# Fitting a nanobody to a phage capsid protein, swap by swap

A valine on one of the target's helices sat at the centre of this site, ringed by side chains from the binder's framework and all three of its CDR loops. The target was a phage capsid protein from Loigolactobacillus, possibly a single domain of it, and the binder was a 118-residue nanobody.

Target sequence: MIKTIDQDLFDTLFKISTVLGYDTFDVRPPSSTAYPFVQIGDVHVTPRATKNVLVGSSFITIELFGDHTQRKLLSDMMGAIFMAAVNLRQLQGYRVAANISASSSRMSKDTSVPNTILWHGVIDLEYRIL

Starting nanobody: QVQLQESGGGLVQAGGSLRLSCAGSGRMTDFLRTAWFRQAPGKEREFVSSIKYDGSSTVYRDSVKGRFTIARDNAANAVYLQMNSLKPEDTAVYYCAALDRTTYYLYWGQGTQVTVSS

Backbone model:
Amino acid sequence: MIKTIDQDLFDTLFKISTVLGYDTFDVRPPSSTAYPFVQIGDVHVTPRATKNVLVGSSFITIELFGDHTQRKLLSDMMGAIFMAAVNLRQLQGYRVAANISASSSRMSKDTSVPNTILWHGVIDLEYRIL
Amino acid sequence: QVQLQESGGGLVQAGGSLRLSCAGSGRMTDFLRTAWFRQAPGKEREFVSSIKYDGSSTVYRDSVKGRFTIARDNAANAVYLQMNSLKPEDTAVYYCAALDRTTYYLYWGQGTQVTVSS
């Protein structure tokens, strides 16, 4: 089946995360799932018209979750995924480039669970089709 | 340019064993991780196992744990997948994949067919 750019981007980042050795999901996994893990979010496309060519950007969010003992591990995972994502040039059917200035990563504490500190990483990426 | 080549596929009866091999045109330790994926007809390609360049970390999909072993032999410049206790549901084209250590580009081999008959 021929993949759309959005599906190709999603699938490629998912495979990279699994090759890196991370437990990776396309939706939030069951609450029994062990930390750490990665969730690849949906791809969002924003078409933009130029004077001569219709172009678009694809946006994707990647989330990472870790328990209170895993801050360093999660940071290392985010670094590996971010490096792979910003250097990504070729999908299965498309050439792409990351817009690094519009991409970001951050980590924060999640205290929504009583007496438990969780680490939450977020990577936001923008890609252009080349 | 990286080229990956799988070998060792074939036809085997259920309960049997096969060992797949993946070698590249360059040094396999130049990849951060090397992995095996498989694709059955009409299905999406699925992760099977991966191994870090120094062998310190291995990962398996749950359905193959205890039956499959990923290993590397740096002297032979190869990564292997030892498949034991094979089942008909293991029938698929098996692909080697390798993640470039510098660019993080994911390279793919051409695949090798594994067929497990009942």

Nothing was measured in a lab: every structure and outcome here was computed. Residues are numbered sequentially along each chain, without an antibody numbering scheme.

The central valine was the target's Val19, flanked by Lys15, Ile16, Thr18 and Leu20, with Gly21 in the adjoining loop. Ala80, Met83, Ala84 and Asn87 formed a second helical patch. Each round tried swaps in the nanobody against the reference, the best design up to that point.

## Round 1: R33Y, T103H, Y104W

Together, R33Y, T103H and Y104W came out behind in the prediction. In CDR1, Tyr33 still touched the target's Val19 and Leu20 but lacked Arg33's hydrogen bond to the Val19 backbone. In CDR3, His103 gained a backbone hydrogen bond with the target's Arg89, while Trp104 traded Ala80 and Met83 for Ile16. The losses may have outweighed the gains, though no single swap could be blamed.

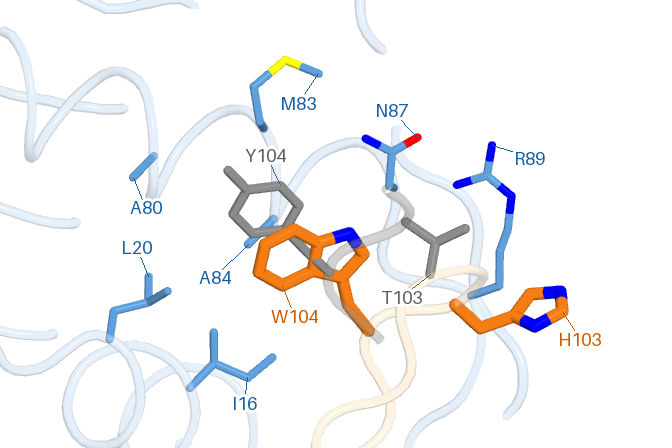
Y104W and T103H near the target's Ile16, Met83, Ala84 and Arg89, with old side chains gray, new ones orange and target residues blue. Throughout, dashed lines are the polar contacts of just the one model drawn; the text follows the consensus of the predictions, so the two can differ.

## Round 2: L99I

L99I, in CDR3, was predicted to stabilize the complex and became the reference. Ile99 kept the target's Val19 and Leu20 but let go of Ile16. Elsewhere, the binder's Arg33 reached the target's Gly21, and framework Glu44 formed a salt bridge with the target's Lys3. Isoleucine branches closer to the backbone than leucine, which perhaps let the whole face settle better.

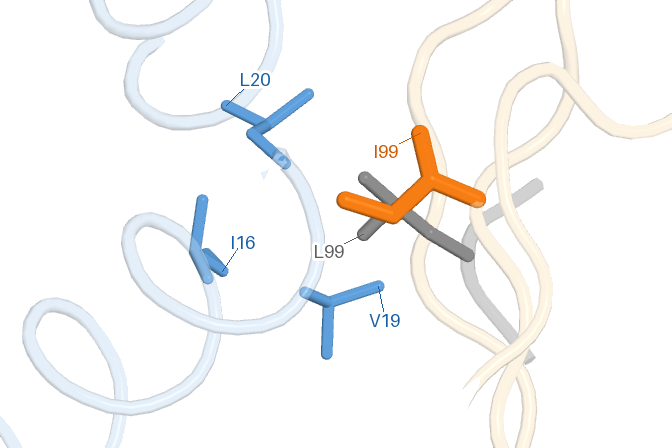
L99I beside the target's Ile16, Val19 and Leu20.

## Round 3: R33E, I99T, Y104P

The combination of R33E, I99T and Y104P was expected to hurt badly. No reliable bound arrangement emerged. The swaps reversed a charge, put a polar group against the target's Val19 and Leu20, and removed the ring covering its second patch. Any of these could have been responsible.

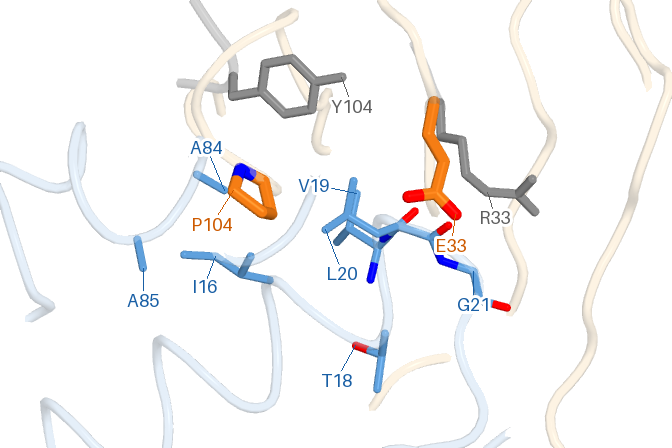
Y104P and R33E laid onto the earlier design's pose, near the target's Val19, Leu20, Gly21 and Ala84.

## Round 4: L32H

With L32H in CDR1, the design fell behind in the prediction. His32 leaned on the target's Leu20, which Leu32 had only grazed. However, the binder's Arg33 lost its hydrogen bond to the Val19 backbone, and Tyr104 lost touch with Leu20. The new contact seemed to come at its neighbours' expense.

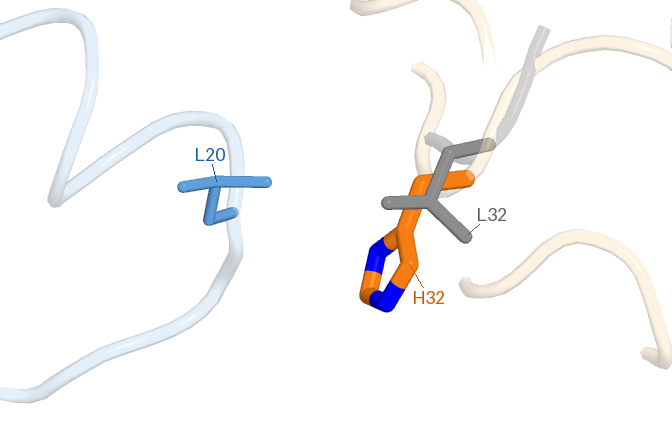
L32H next to the target's Leu20.

## Round 5: L32I

L32I made no real difference to the prediction, and the reference stayed. Like leucine, Ile32 only brushed the target's Leu20. The binder's Tyr104 again lost Leu20, suggesting that this loss alone did not explain the previous round.

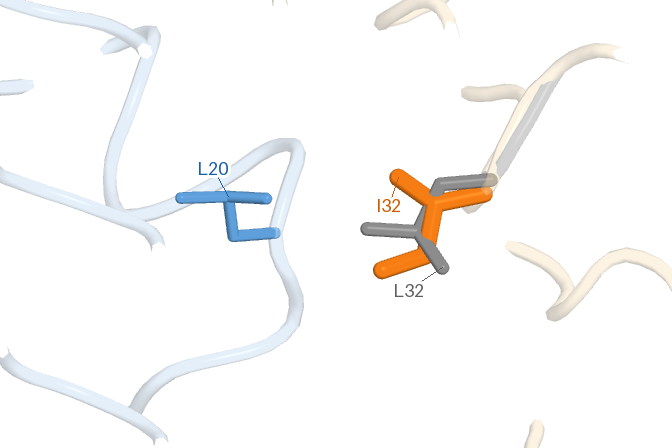
L32I next to the target's Leu20.

## Round 6: R33Q

On its own, R33Q was predicted to destabilize the complex. Gln33 still lay against the target's Val19 and Leu20, but it no longer reached Gly21, and its hydrogen bond moved from the Val19 backbone to that of Leu20. The binder's Tyr104 also slipped off Leu20. Arginine's length and positive charge may suit this spot, since backbone carbonyls at the end of a helix are often free to accept hydrogen bonds.

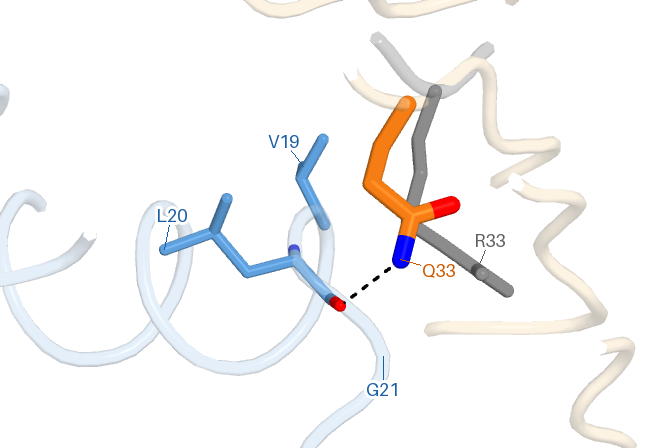
R33Q with the target's Val19, Leu20 and Gly21.

## Round 7: V59Y, Y104L, Y105R

V59Y, Y104L and Y105R put the design far behind in the prediction, with no trustworthy docking. In the reference, CDR2's Val59 had skimmed the target's Gly21, Tyr105 had rested on Asn87, and Tyr104 had spanned Leu20, Ala80, Met83 and Ala84. Losing that broad ring was a plausible cause, but so were the added bulk and charge.

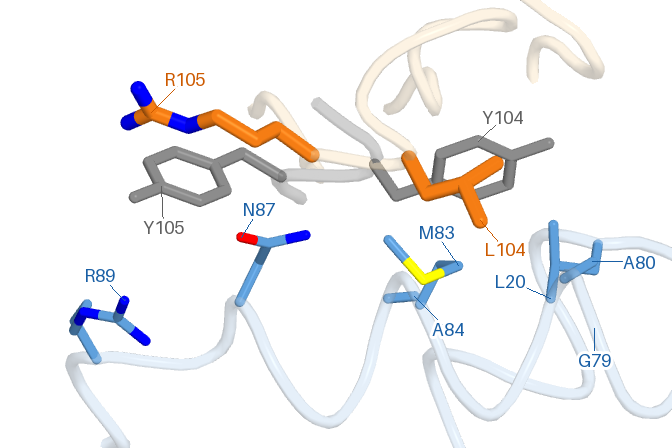
Y104L and Y105R near the target's Leu20, Met83, Ala84 and Asn87.

## Round 8: L32I, R33S, Y104L

For L32I, R33S and Y104L together, the prediction was a severe destabilization. The binder's placement was too uncertain to read contacts from. L32I had been neutral alone, so suspicion fell on shortening Arg33 and Tyr104, which had both touched the target's Leu20.

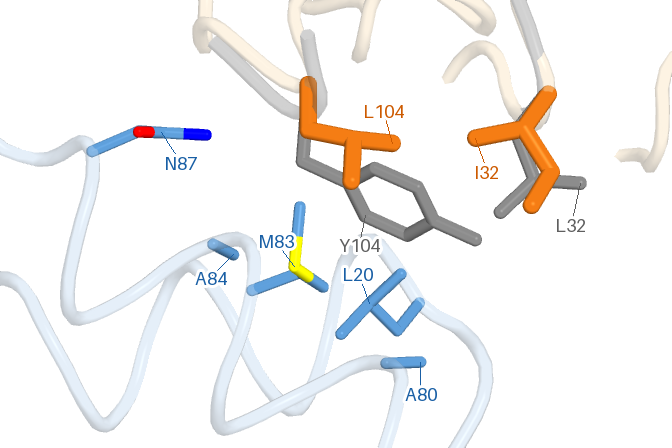
Y104L and L32I laid onto the earlier design's pose, near the target's Leu20, Ala80, Met83 and Ala84.

## Round 9: D30N, T103Q, Y105L

The trio D30N, T103Q and Y105L came out ahead in the prediction, and all three were carried forward. Position 30 in CDR1 had no lasting target contact before or after. Gln103 kept threonine's backbone hydrogen bond to the target's Asn87, and Leu105 rested on Asn87 as tyrosine had. These unchanged contacts did not explain the gain.

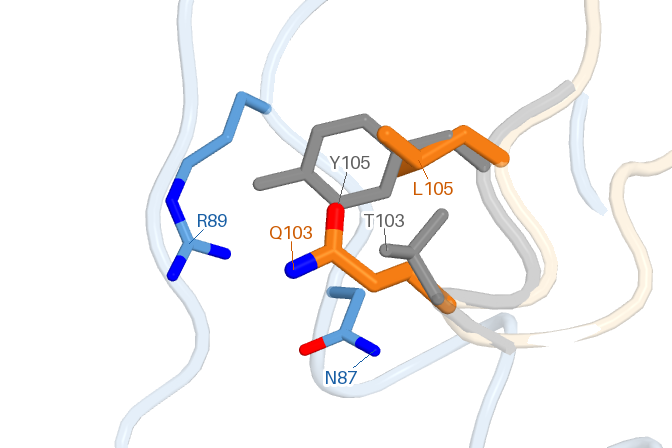
T103Q and Y105L beside the target's Asn87 and Arg89.

## Round 10: S50T

S50T, in CDR2, was expected to help and joined the reference. Ser50 had by then been making only glancing contact with the target's Val19 and Gly21. Thr50 both nestled against Val19 and hydrogen-bonded to its backbone. The binder's Arg33 moved its own bond to the Leu20 backbone and left Gly21, while Leu106 drew away from Val19. Threonine keeps serine's hydroxyl and adds a methyl group, probably a good match for a greasy residue with an accessible backbone.

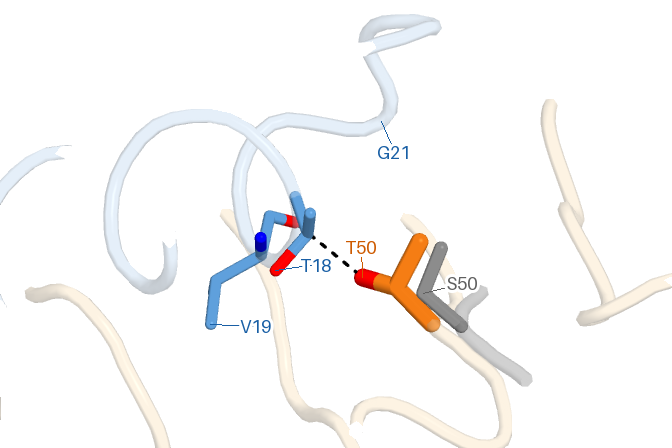
S50T with the target's Thr18, Val19 and Gly21.

## Round 11: L32E

After L32E, the prediction was essentially unchanged, and the swap was not kept. Glu32 gave up leucine's faint touch on the target's Leu20 and found no stable partner. That a charge was tolerated suggested this side chain lay mostly outside the interface.

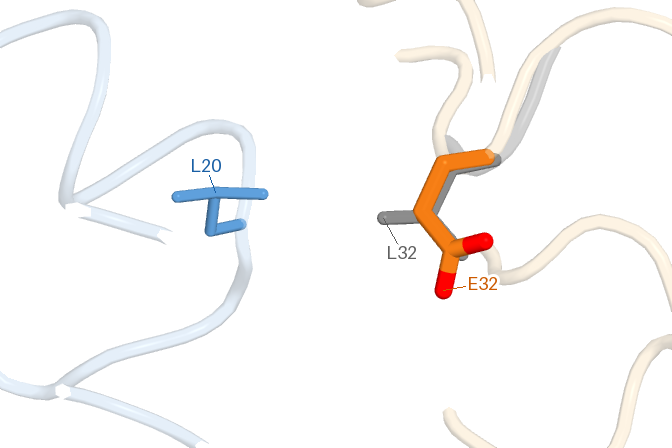
L32E near the target's Leu20.

## Round 12: I99Y

I99Y was predicted to destabilize the complex sharply. In the current reference, Ile99 met the target's Ile16, Val19 and Leu20, whereas Tyr99 kept only Leu20. The binder's Gln103 lost its bond to Asn87, Tyr104 shifted from Leu20 and Ala80 toward Asn87, and Leu106 returned to Val19. The ring was probably too large for this spot and displaced the rest of CDR3.

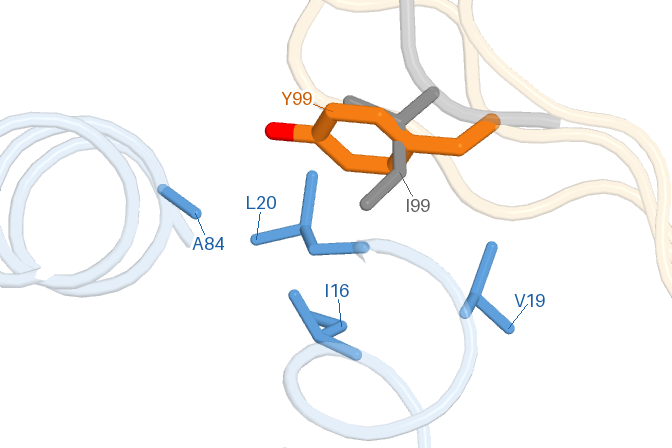
I99Y among the target's Ile16, Val19, Leu20 and Ala84.

## Round 13: L105Y

Restoring the starting residue with L105Y was expected to hurt. Leu105 had sat against the target's Asn87, but Tyr105 lay against Arg89 instead. The compact leucine apparently fitted better, hinting that Y105L had supplied some of the gain in round 9.

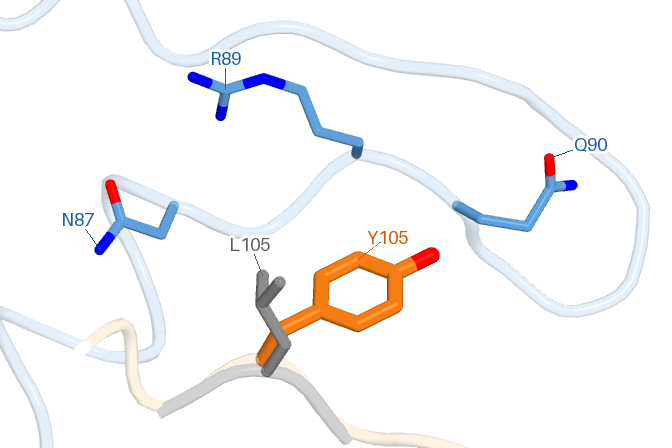
L105Y near the target's Asn87, Arg89 and Gln90.

## Round 14: V59I, Y104V, L105A

A design carrying V59I, Y104V and L105A landed far behind in the prediction. It yielded no credible pose. Valine and alanine were probably too short to cover the target's second patch from Ala80 to Asn87, although an effect of Ile59 near the target's Gly21 could not be excluded.

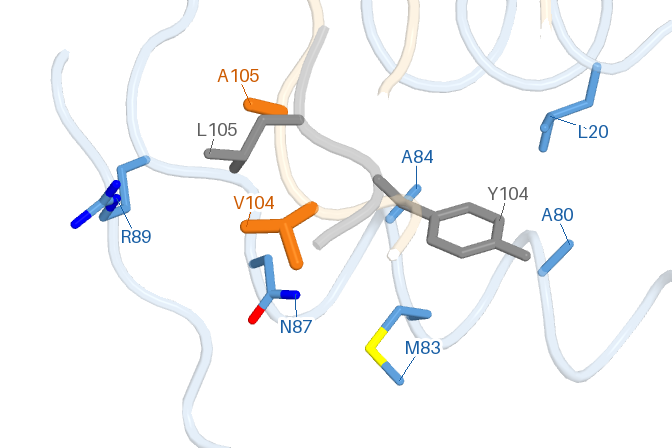
Y104V and L105A laid onto the earlier design's pose, near the target's Ala80, Met83, Ala84 and Asn87.

## Round 15: T50I

T50I alone was expected to hurt greatly, leaving the binder without a dependable placement. Isoleucine branches like threonine but is larger and has no hydroxyl to bond with the target's Val19 backbone. The missing bond, the extra bulk or both likely mattered.

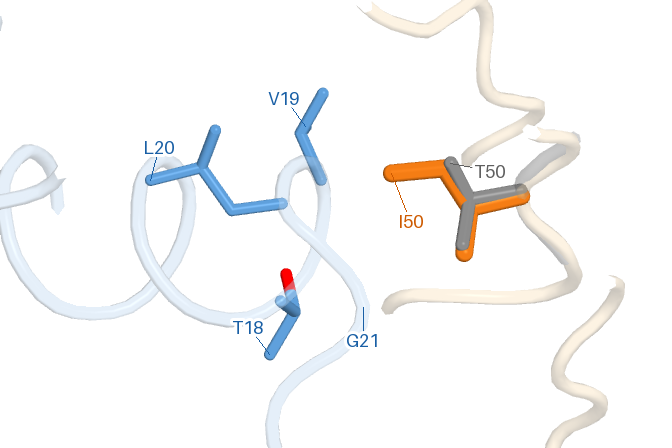
T50I laid onto the earlier design's pose, beside the target's Thr18, Val19, Leu20 and Gly21.

## Round 16: T50W, V59A, Y104M

When T50W, V59A and Y104M were combined, the design came out behind in the prediction. Trp50 left the target's Val19, hydrogen-bonding to the Thr18 backbone and covering Gly21, which Ala59 no longer held. Met104 kept Met83 and Ala84 but missed Leu20 and Ala80. The binder's Ile99 lost Ile16, while Arg33 gained Gly21 and Leu106 gained Lys15 and Val19. A pose survived despite tryptophan's size, suggesting that isoleucine's trouble at 50 had been more than bulk.

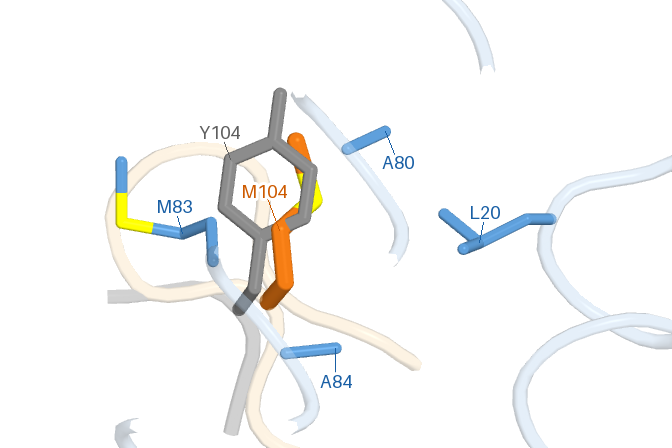
Y104M with the target's Leu20, Ala80, Met83 and Ala84.

## Round 17: R33Y, I99V, L105V

R33Y, I99V and L105V were jointly predicted to destabilize the complex. Tyr33 matched arginine's contacts, including the hydrogen bond to the target's Leu20 backbone. Val99 held Val19 but lost Ile16 and Leu20, and Val105 hardly reached Asn87. The shorter valines may have left gaps, though the lost charge at 33 could also have contributed.

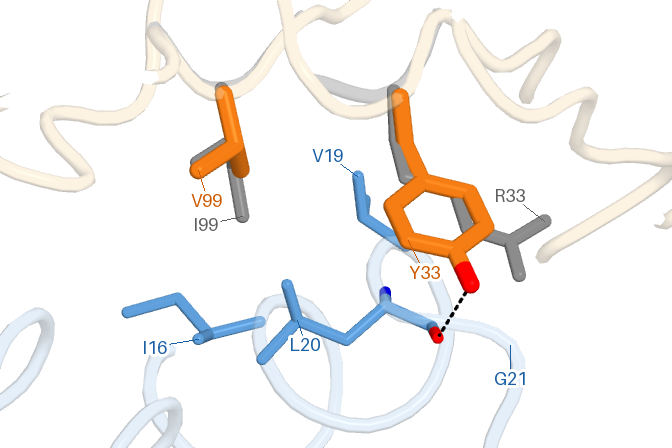
R33Y and I99V beside the target's Ile16, Val19, Leu20 and Gly21.

## What this target wants from a binder

The best design was the reference from round 10, carrying D30N, S50T, L99I, T103Q and Y105L. It came out far ahead of the starting nanobody in the prediction, with a confidently modelled interface.

Final nanobody: QVQLQESGGGLVQAGGSLRLSCAGSGRMTNFLRTAWFRQAPGKEREFVSTIKYDGSSTVYRDSVKGRFTIARDNAANAVYLQMNSLKPEDTAVYYCAAIDRTQYLLYWGQGTQVTVSS

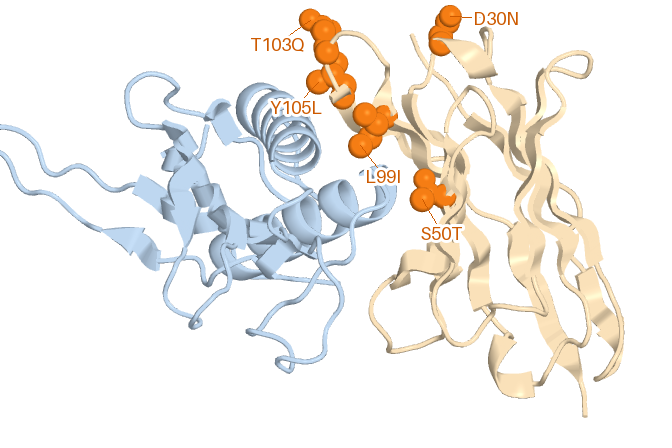
The final complex, with the target pale blue, the binder pale orange and side chains that differ from the start as orange spheres.

The predictions favored a snug, mostly hydrophobic collar around the target's Val19 and Leu20, with hydrogen bonds to their backbone. On the binder, that meant long, positively charged arginine at 33, small hydroxyl-bearing threonine at 50 and medium-sized, branched isoleucine at 99. The binder's Ala35, Phe37, Phe47 and Trp108 completed the contact with this helix, and Glu44 paired with the target's Lys3 while lying near the like-charged Asp11, but none of these binder positions was varied.

At the second patch, the predictions favored Tyr104 bridging the target's Leu20, Ala80, Met83 and Ala84. Every design replacing it fell behind, although it was never swapped alone. Beside the target's Asn87, leucine was preferred to tyrosine at 105, and position 103 bonded through its backbone.

The clearest things to avoid were tyrosine at 99 and isoleucine at 50, followed by glutamine at 33 and histidine at 32. Position 32 otherwise tolerated change without any predicted gain.